A lysine stands at the end of a short helical stretch on the target, a LysR family transcriptional regulator from Sinomonas, offering both a positive charge and a hydrocarbon stem to pack against. Around it lie small aliphatic side chains and, farther off, several arginines. The binder in this case was a nanobody of 124 residues.

The target sequence, possibly a single domain of the protein: MSAEHWGTVGNMVHLSGIRAFVAVAKYGSTIDAAAELGFTQSAISRQVADFERYVGTNLFGRRQGGMRLNAAGRDVLPAAVEILRLADSIAARPAAQGLPAGLPKAQNLRQ

The starting nanobody: QVQLVESGGGLVQTGDSLRLSCAASGRTDSLLTVGWFRQAPGKERELVAAINRIFGEIYYADFAKGRFTISRDNAKNMLYLRMSSLKPEDTAVYYCAAGLNPDVRLREDDVDYWGQGTQVTVSS

The two are predicted to dock like this:
């Protein structure tokens, strides 16, 4: 029965899990991601695991010296980054001017 | 699956500028970090510059800062390295490199695809 899945961790996604996943992907370890985000390593590991449960698969493979995205992780990463960009843009919105307040133009990022 | 082909190398004089190009073909959407390495005679291959496709971050080695510029043309699947104020110590084979991991400090062990290399020779 699909209704019983609404309360499970596997049916919910939190921005913290997305941020943890993206940080581990970027920095290559839960230790470095934890330092960047201001959390403990165990908290980052739990948040990544929660996100992996939401996605339904592991997103990292084993690698000497750290964590490396597997094929699923590489597929998910662009969407995860876009979700965070959009979430962050909500707080940056100027209330009074009626213009988008310089959402960074994606074309101006270095390529 | 992915092929990288460099061009633009050659013989130049100290102080000259040169632009290297790298054409990528195949399943390039999976490439998360792209960059340039170089190997001078008798030295180990070293990272010159790299750019992360997802985060847009750019890394330059200390010797490249202020003289070299990495850039991409996503529509053409091209990576460029513009080198200015060239010195004899910049003489090396330059390799295009790409990885499936997003770390902008592209470690040699994390490179998944290499080009064949293009020679740059800077005479005094």
């Amino acid at each position: 029965m699909s209704a019983e899945h609404w309360g499970t961790v596997g049916n919910m996604v939190h921005l913290s899990g997305i941020r943890a996943f993206v940080a581990v992907a970027k920095y290559g370890s839960t230790i470095d991601a934890a330092a960047e985000l201001g959390f403990t390593q165990s908290a980052i590991s739990r948040q990544v695991a929660d996100f992996e449960r939401y996605v339904g698969t592991n997103l990292f493979g084993r690698r000497q010296g750290g964590m490396r995205l597997n094929a699923a992780g590489r597929d998910v990463l662009p969407a995860a980054v876009e979700i965070l960009r959009l979430a962050d843009s909500i707080a940056a919105r100027p209330a009074a001017q009626g213009l988008p307040a310089g959402l960074p133009k994606a074309q101006n990022l270095r390529q | 699956q992915v092929q990288l082909v460099e061009s633009g190398g050659g013989l130049v004089q100290t102080g000259d500028s040169l632009r290297l190009s790298c054409a990528a073909s195949g399943r390039t959407d999976s490439l998360l970090t792209v960059g340039w390495f170089r190997q001078a005679p008798g030295k180990e291959r070293e990272l010159v510059a790299a750019i992360n496709r997802i985060f847009g971050e750019i890394y330059y080695a200390d010797f490249a800062k202020g003289r070299f510029t990495i850039s991409r043309d996503n529509a053409k699947n091209m990576l460029y390295l513009r080198m200015s104020s060239l010195k004899p110590e910049d003489t090396a084979v330059y390799y295009c490199a790409a990885g499936l991991n997003p770390d902008v400090r592209l470690r040699e062990d994390d490179v998944d695809y290499w080009g064949q290399g293009t020679q740059v020779t800077v005479s005094s």

Every structure and outcome described here was computed, and none was measured. Numbering runs sequentially along each chain and follows no antibody scheme.

In the starting model, the nanobody's CDR2 lay against the target's Lys26 and a helical patch formed by Val22, Leu77, Pro78 and Val81. CDR1 touched Arg74, while CDR3 extended from Arg74 past Ala25 and Leu69 to the strand residues Arg63 and Arg68. Each variant was built on, and compared with, the best design so far, called the reference. All replacements were in the nanobody.

## Phe55Trp and Asp109Tyr

Phe55 in CDR2 packed against the target's Val22, Lys26 and Val81, whereas Asp109 in CDR3 only grazed Arg63. With tryptophan and tyrosine in their places, predicted binding was essentially unchanged, and the starting design remained the reference. Trp55 kept the same partners, and Tyr109 made a backbone hydrogen bond to Arg63. The patch seemed to accommodate a larger aromatic ring, although the paired replacements could have offset each other.

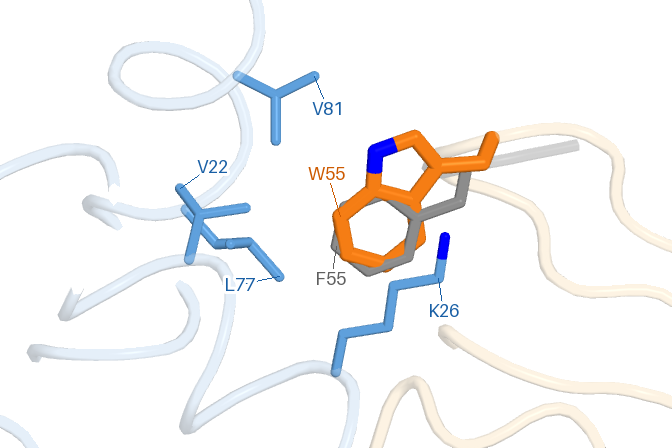
Phe55Trp beside the target's Val22, Lys26, Leu77 and Val81, with the old side chain gray, the new one orange and target residues blue. Only one of the repeated predictions is pictured each time, with dashes for its possible hydrogen bonds; the text counts only contacts that most of the models share.

## Ile58Met

Ile58 in CDR2 had no lasting contact with the target. Exchanging it for the more flexible methionine left the modelled interaction about as strong as before. Met58 found no steady partner either, and it was not kept.

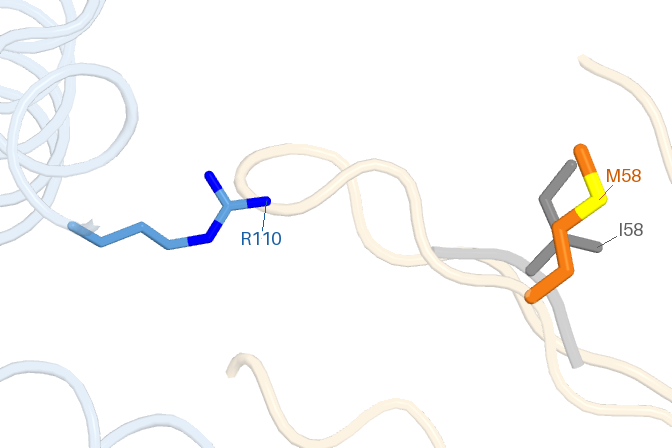
Ile58Met, shown with the target's Arg110.

## Ile58Thr

The same unengaged isoleucine was next replaced by threonine, which is smaller and polar. Again the modelled interface neither improved nor deteriorated appreciably. Threonine also made no consistent contact, suggesting that position 58 lay outside the working surface.

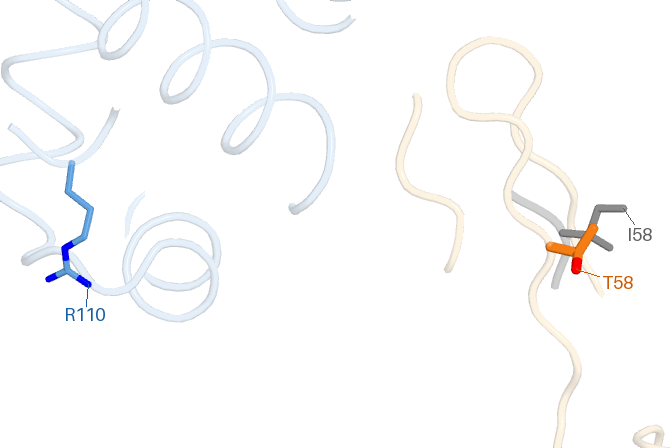
Ile58Thr, shown with the target's Arg110.

## Ile54Tyr

Ile54 in CDR2 rested on Leu77, Pro78 and Val81 of a target helix. The tyrosine variant was predicted to bind worse and was set aside. It could not be placed on the target with confidence, so no new contacts could be assigned. A long, rigid phenol may be a poor match for a patch that suited a compact branched side chain.

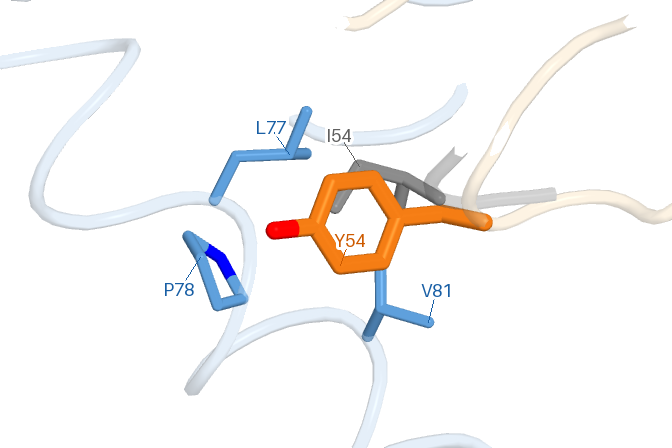
Ile54Tyr with the target's Leu77, Pro78 and Val81.

## Asp109Glu

Asp109, at the edge of the interface near the target's Arg63, was lengthened by a methylene group. Predicted binding stayed about level, and the reference stood. Glu109 formed no stable contact: an acid near an arginine does not necessarily make a salt bridge.

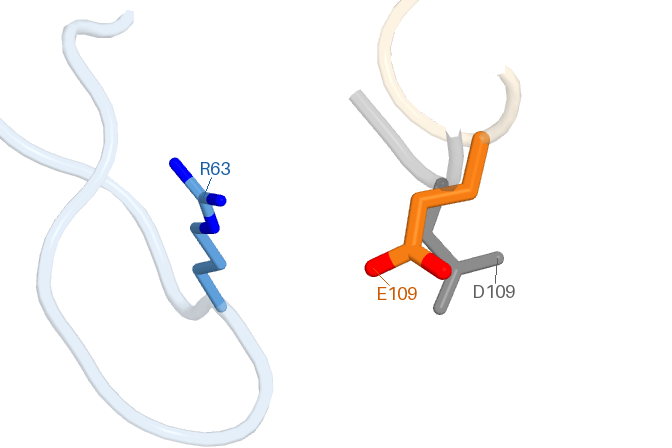
Asp109Glu near the target's Arg63.

## Glu57Asp and Asp110Gly

Glu57 in CDR2 formed a salt bridge with the target's Lys26, and Asp110 in CDR3 paired with Arg63 and Arg68. Shortening the first and removing the second side chain made little difference to the modelled interaction, and neither replacement was kept. Asp57 still reached Lys26, but Gly110 merely brushed Arg68. The contacts did not explain why losing those salt bridges cost so little.

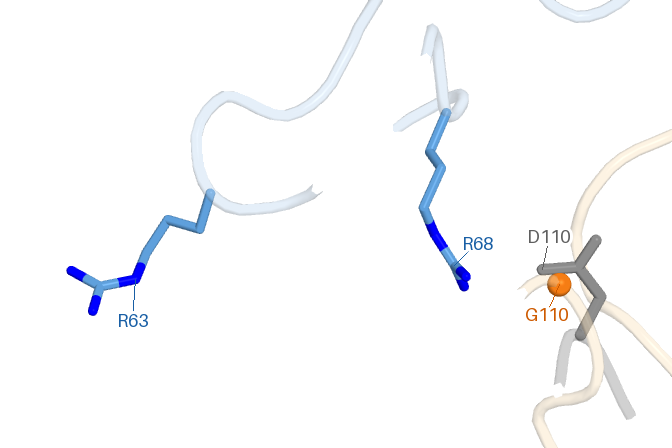
Asp110Gly with the target's Arg63 and Arg68.

## Leu100Met and Asn101Gln

In CDR3, Leu100 packed on the target's Arg74, while Asn101 made only glancing contact with Ala25, Arg68 and Leu69. With methionine and glutamine at these positions, the modelled interaction became far stronger, and this variant became the reference.

Met100 remained on Arg74. Gln101 packed against Arg68 and Leu69 and hydrogen-bonded to the Leu69 backbone. Farther along the loop, the nanobody's Asp103 gained contact with Lys26, and its Arg107 with Arg63. Glutamine's extra methylene plausibly brought the amide within reach of the target's main chain, but neither replacement was tested alone, so the gain belonged to the pair.

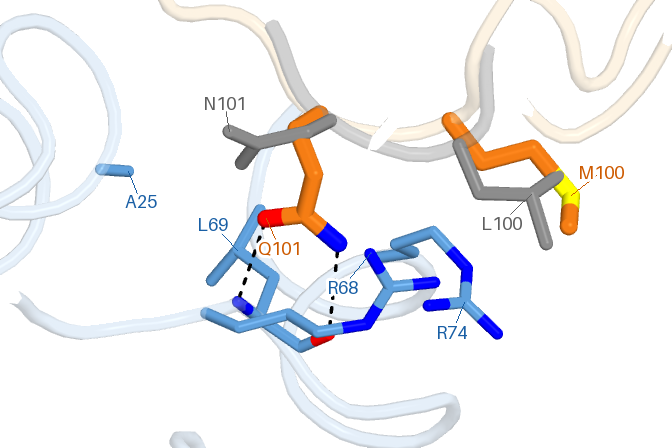
Asn101Gln and Leu100Met with the target's Ala25, Arg68, Leu69 and Arg74.

## Asp103Gln

Asp103 in CDR3 now lay against the target's Lys26. Replacing it with glutamine improved predicted binding, and Gln103 was carried forward. The new residue packed on Lys26 and Tyr27 and hydrogen-bonded to the backbone of Ala25. Unlike a carboxylate, an amide can donate a hydrogen bond to a main-chain carbonyl, such as those left exposed at the end of a helix. That ability and the longer reach probably outweighed the loss of a negative charge near the lysine.

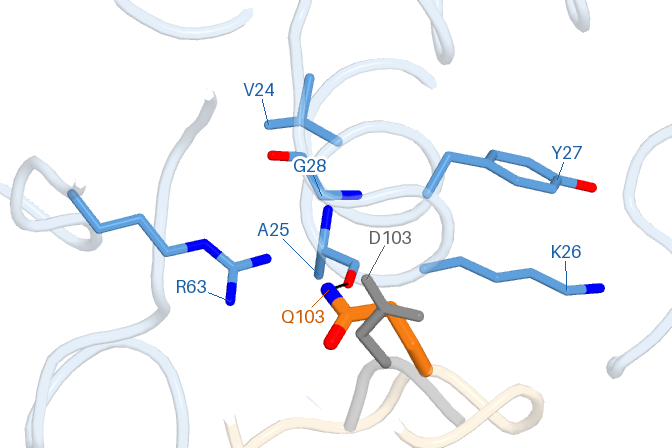
Asp103Gln with the target's Val24, Ala25, Lys26, Tyr27, Gly28 and Arg63.

## Gln101Pro and Pro102Phe

Gln101 engaged the target's Arg68 and Leu69, and its neighbour Pro102 sat among Ala25, Leu69 and Leu77. This variant put proline at 101 and phenylalanine at 102. The modelled interface deteriorated sharply, and the reference was retained. No reliable binding mode emerged. Loss of the glutamine amide, a shifted backbone constraint or crowding by the phenyl ring could each have contributed.

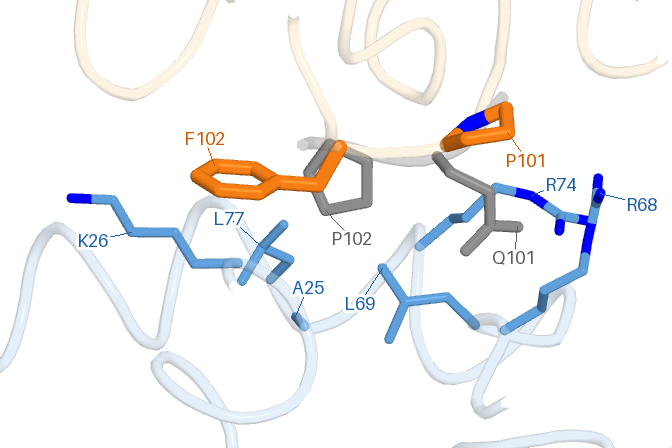
Pro102Phe and Gln101Pro with the target's Ala25, Lys26, Arg68, Leu69, Arg74 and Leu77.

## Phe55Ile

Phe55, which spanned the target's Val22, Lys26 and Val81, was replaced by isoleucine. Predicted binding was reduced, so phenylalanine stayed. Ile55 kept only Lys26 as a partner. The nanobody's Glu57 and Val104 gained packing on that lysine, Val104 adding a main-chain hydrogen bond, but Gln103 lost its bond to Ala25. Hydrophobicity alone was apparently insufficient: covering the valines seemed to require the breadth of an aromatic ring, which tryptophan had also supplied.

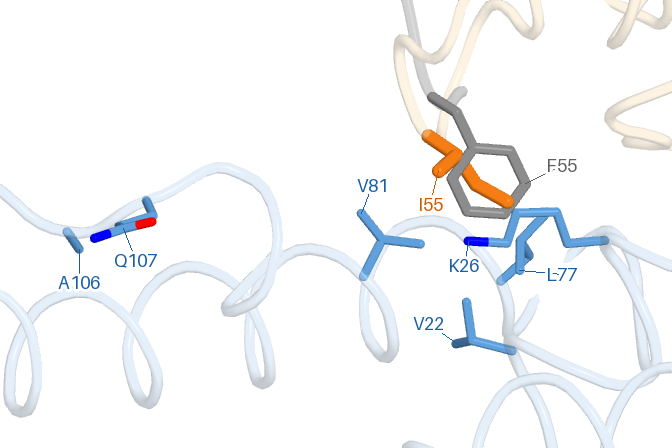
Phe55Ile with the target's Val22, Lys26, Leu77, Val81, Ala106 and Gln107.

## Leu32Ser and Phe55Pro

Leu32 in CDR1 leaned on the target's Arg74, and Phe55 covered the valine patch beside Lys26. With serine and proline in their places, the nanobody was predicted to bind far worse, and both replacements were dropped. Neither new residue held a steady contact. The nanobody's Ile54 also lost Leu77, and Gln103 exchanged its hydrogen bond to Ala25 for one to Arg63, while Arg107 bonded to the backbone of the target's Gln64. These polar gains evidently could not make up for the lost packing, though each replacement's share was unknown.

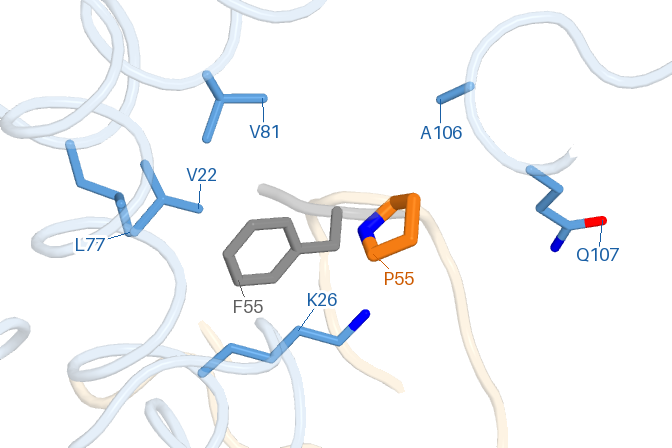
Phe55Pro with the target's Val22, Lys26, Leu77, Val81, Ala106 and Gln107.

## Ile54Tyr with Met100, Gln101 and Gln103

Ile54 still packed on the target's Leu77, Pro78 and Val81 when tyrosine was tried in the current reference. The modelled interaction got weaker, and isoleucine was retained. This time the contacts could be read: Tyr54 touched Leu77 and Pro78 but not Val81. Phe55 lost Val81 too, and Gln103 lost its bond to Ala25, although Arg107 gained one to the target's Gln64 backbone. The bulkier ring probably disturbed the seating of its neighbours, consistent with the earlier tyrosine variant.

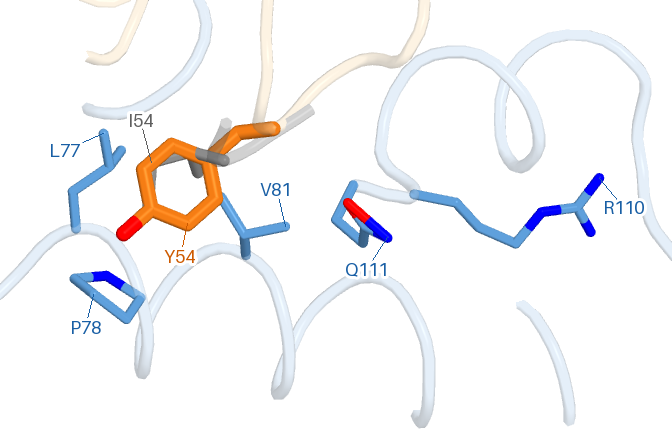
Ile54Tyr with the target's Leu77, Pro78, Val81, Arg110 and Gln111.

## Arg107Gln

Arg107 in CDR3 packed against the target's Arg63, bringing like charges close together. A neutral glutamine left predicted binding much the same and was not adopted. Gln107 had no persistent partner, so any relief from repulsion may have been cancelled by the loss of packing.

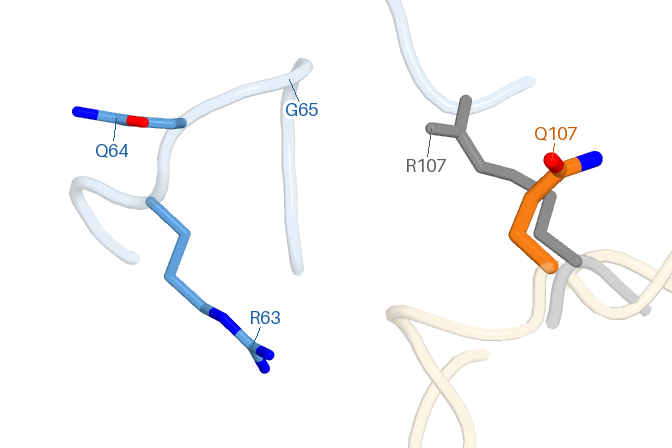
Arg107Gln with the target's Arg63, Gln64 and Gly65.

## Leu32Phe

Leu32 in CDR1 touched only the target's Arg74. The phenylalanine variant was predicted to bind better and became the reference. Phe32 kept Arg74 and extended onto Leu77 and Pro78. Flat aromatic rings pack well against arginine and proline, and this one probably filled out the nonpolar surface shared with Ile54. Added bulk thus seemed to suit this approach to the helix, though it had not suited position 54.

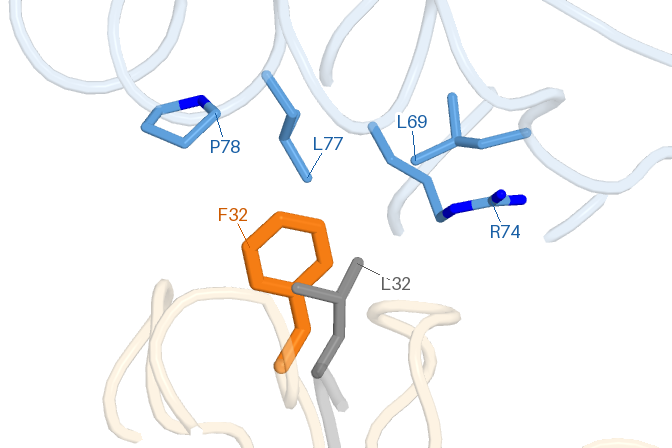
Leu32Phe with the target's Leu69, Arg74, Leu77 and Pro78.

## Asp110Ser

Asp110, salt-bridged to the target's Arg63 and Arg68, was replaced by serine. The modelled interface deteriorated, and aspartate was kept. Ser110 offered just a hydrogen bond to Arg68, and the nanobody's Arg107 no longer packed on Arg63. Loss of charge pairing was a plausible cause, yet glycine had been tolerated here alongside Glu57Asp in the starting design. The acid's value may therefore have depended on the surrounding loop, which had since changed.

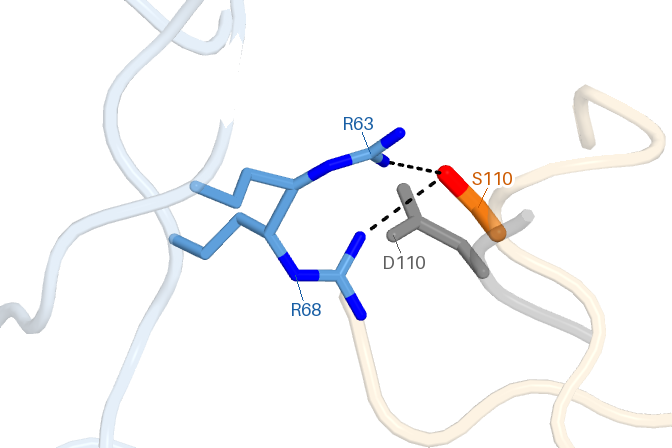
Asp110Ser with the target's Arg63 and Arg68.

## Phe55Leu and Pro102Gln

Phe55 lay on the target's Val22, Lys26 and Val81, and Pro102 on Ala25, Leu69 and Leu77. Introducing leucine and glutamine greatly reduced predicted binding, leaving the reference in place. The complex could not be modelled with any certainty. The variant both removed an aromatic ring and put a flexible polar residue at a nonpolar spot, and either might have been responsible.

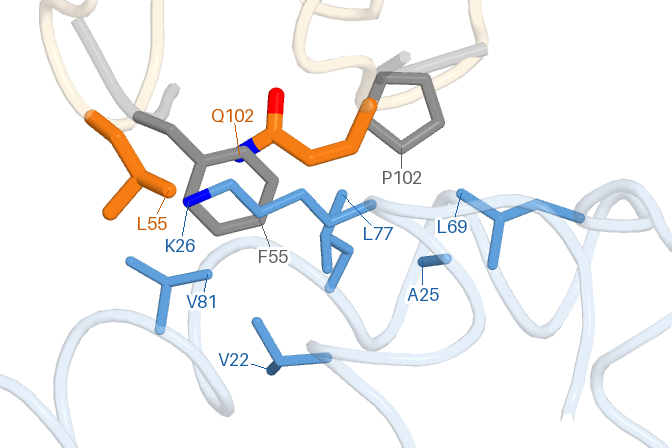
Pro102Gln and Phe55Leu with the target's Val22, Ala25, Lys26, Leu69, Leu77 and Val81.

## Leu31Val

Leu31 in CDR1 adjoined Phe32 but had no regular contact with the target. Shortening it to valine had no appreciable effect on predicted binding, and leucine stayed. Val31 was equally uninvolved, which probably explained the indifference.

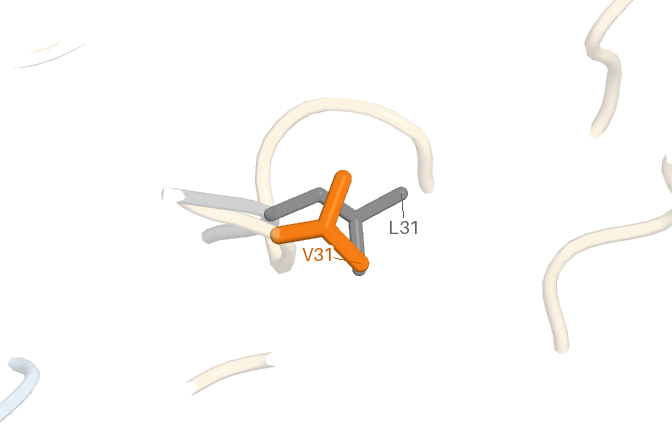
Leu31Val, with no target residue close enough to be drawn.

## Glu57Asp

Glu57, the salt-bridge partner of the target's Lys26, was now shortened on its own. The modelled interaction was practically unchanged, so the reference kept glutamate. Asp57 preserved the bridge, presumably because the flexible lysine could meet an acid of either length.

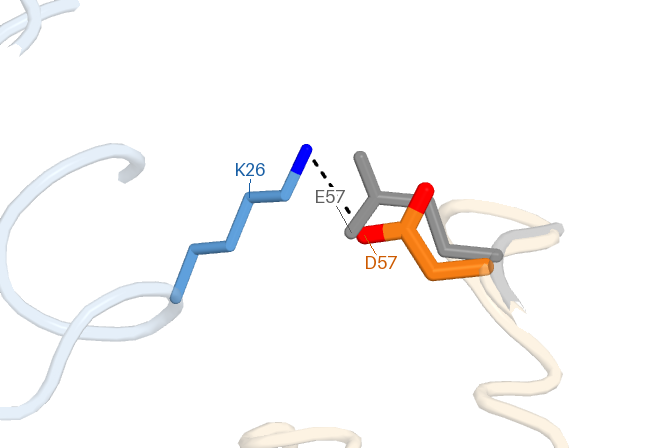
Glu57Asp with the target's Lys26.

## What the predictions favored

The best design carried Leu32Phe, Leu100Met, Asn101Gln and Asp103Gln. It was predicted to bind far better than the starting nanobody, and its interface was modelled with confidence. In this model Gln103 kept its bond to the target's Ala25 backbone, while packing on Gly28 and hydrogen-bonding to Arg63.

The final sequence: QVQLVESGGGLVQTGDSLRLSCAASGRTDSLFTVGWFRQAPGKERELVAAINRIFGEIYYADFAKGRFTISRDNAKNMLYLRMSSLKPEDTAVYYCAAGMQPQVRLREDDVDYWGQGTQVTVSS

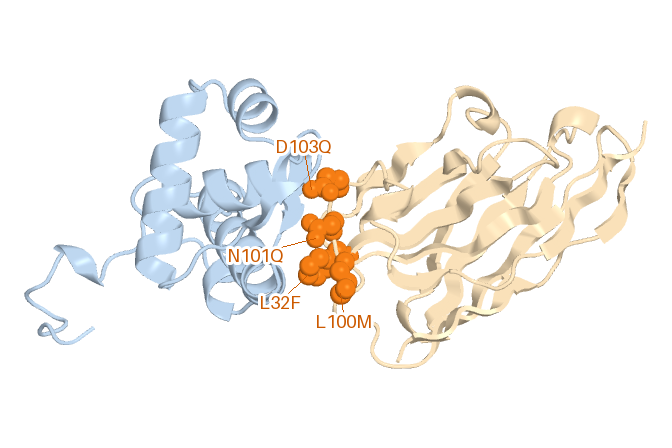
The whole final complex, with the target pale blue, the nanobody pale orange and side chains that differ from the start as orange spheres.

On the target's helical patch, the predictions favored nonpolar side chains of particular shapes: an aromatic ring at nanobody position 32 over Arg74, Leu77 and Pro78, a compact isoleucine at 54, and an aromatic ring at 55 across Val22, Lys26 and Val81. In CDR3, they favored methionine at 100 together with glutamine at 101, the existing proline at 102, and glutamine at 103, with the glutamines reaching the target's backbone at Leu69 and Ala25. Either acid served at 57 opposite Lys26, and aspartate at 110, facing Arg63 and Arg68, was preferred to serine in the remodelled loop.

Positions 31, 58, 107 and 109 were indifferent to the replacements tried. The predictions argued against tyrosine at 54, against giving up the aromatic ring at 55 and, more tentatively, against replacing Pro102, which was only ever changed along with another residue.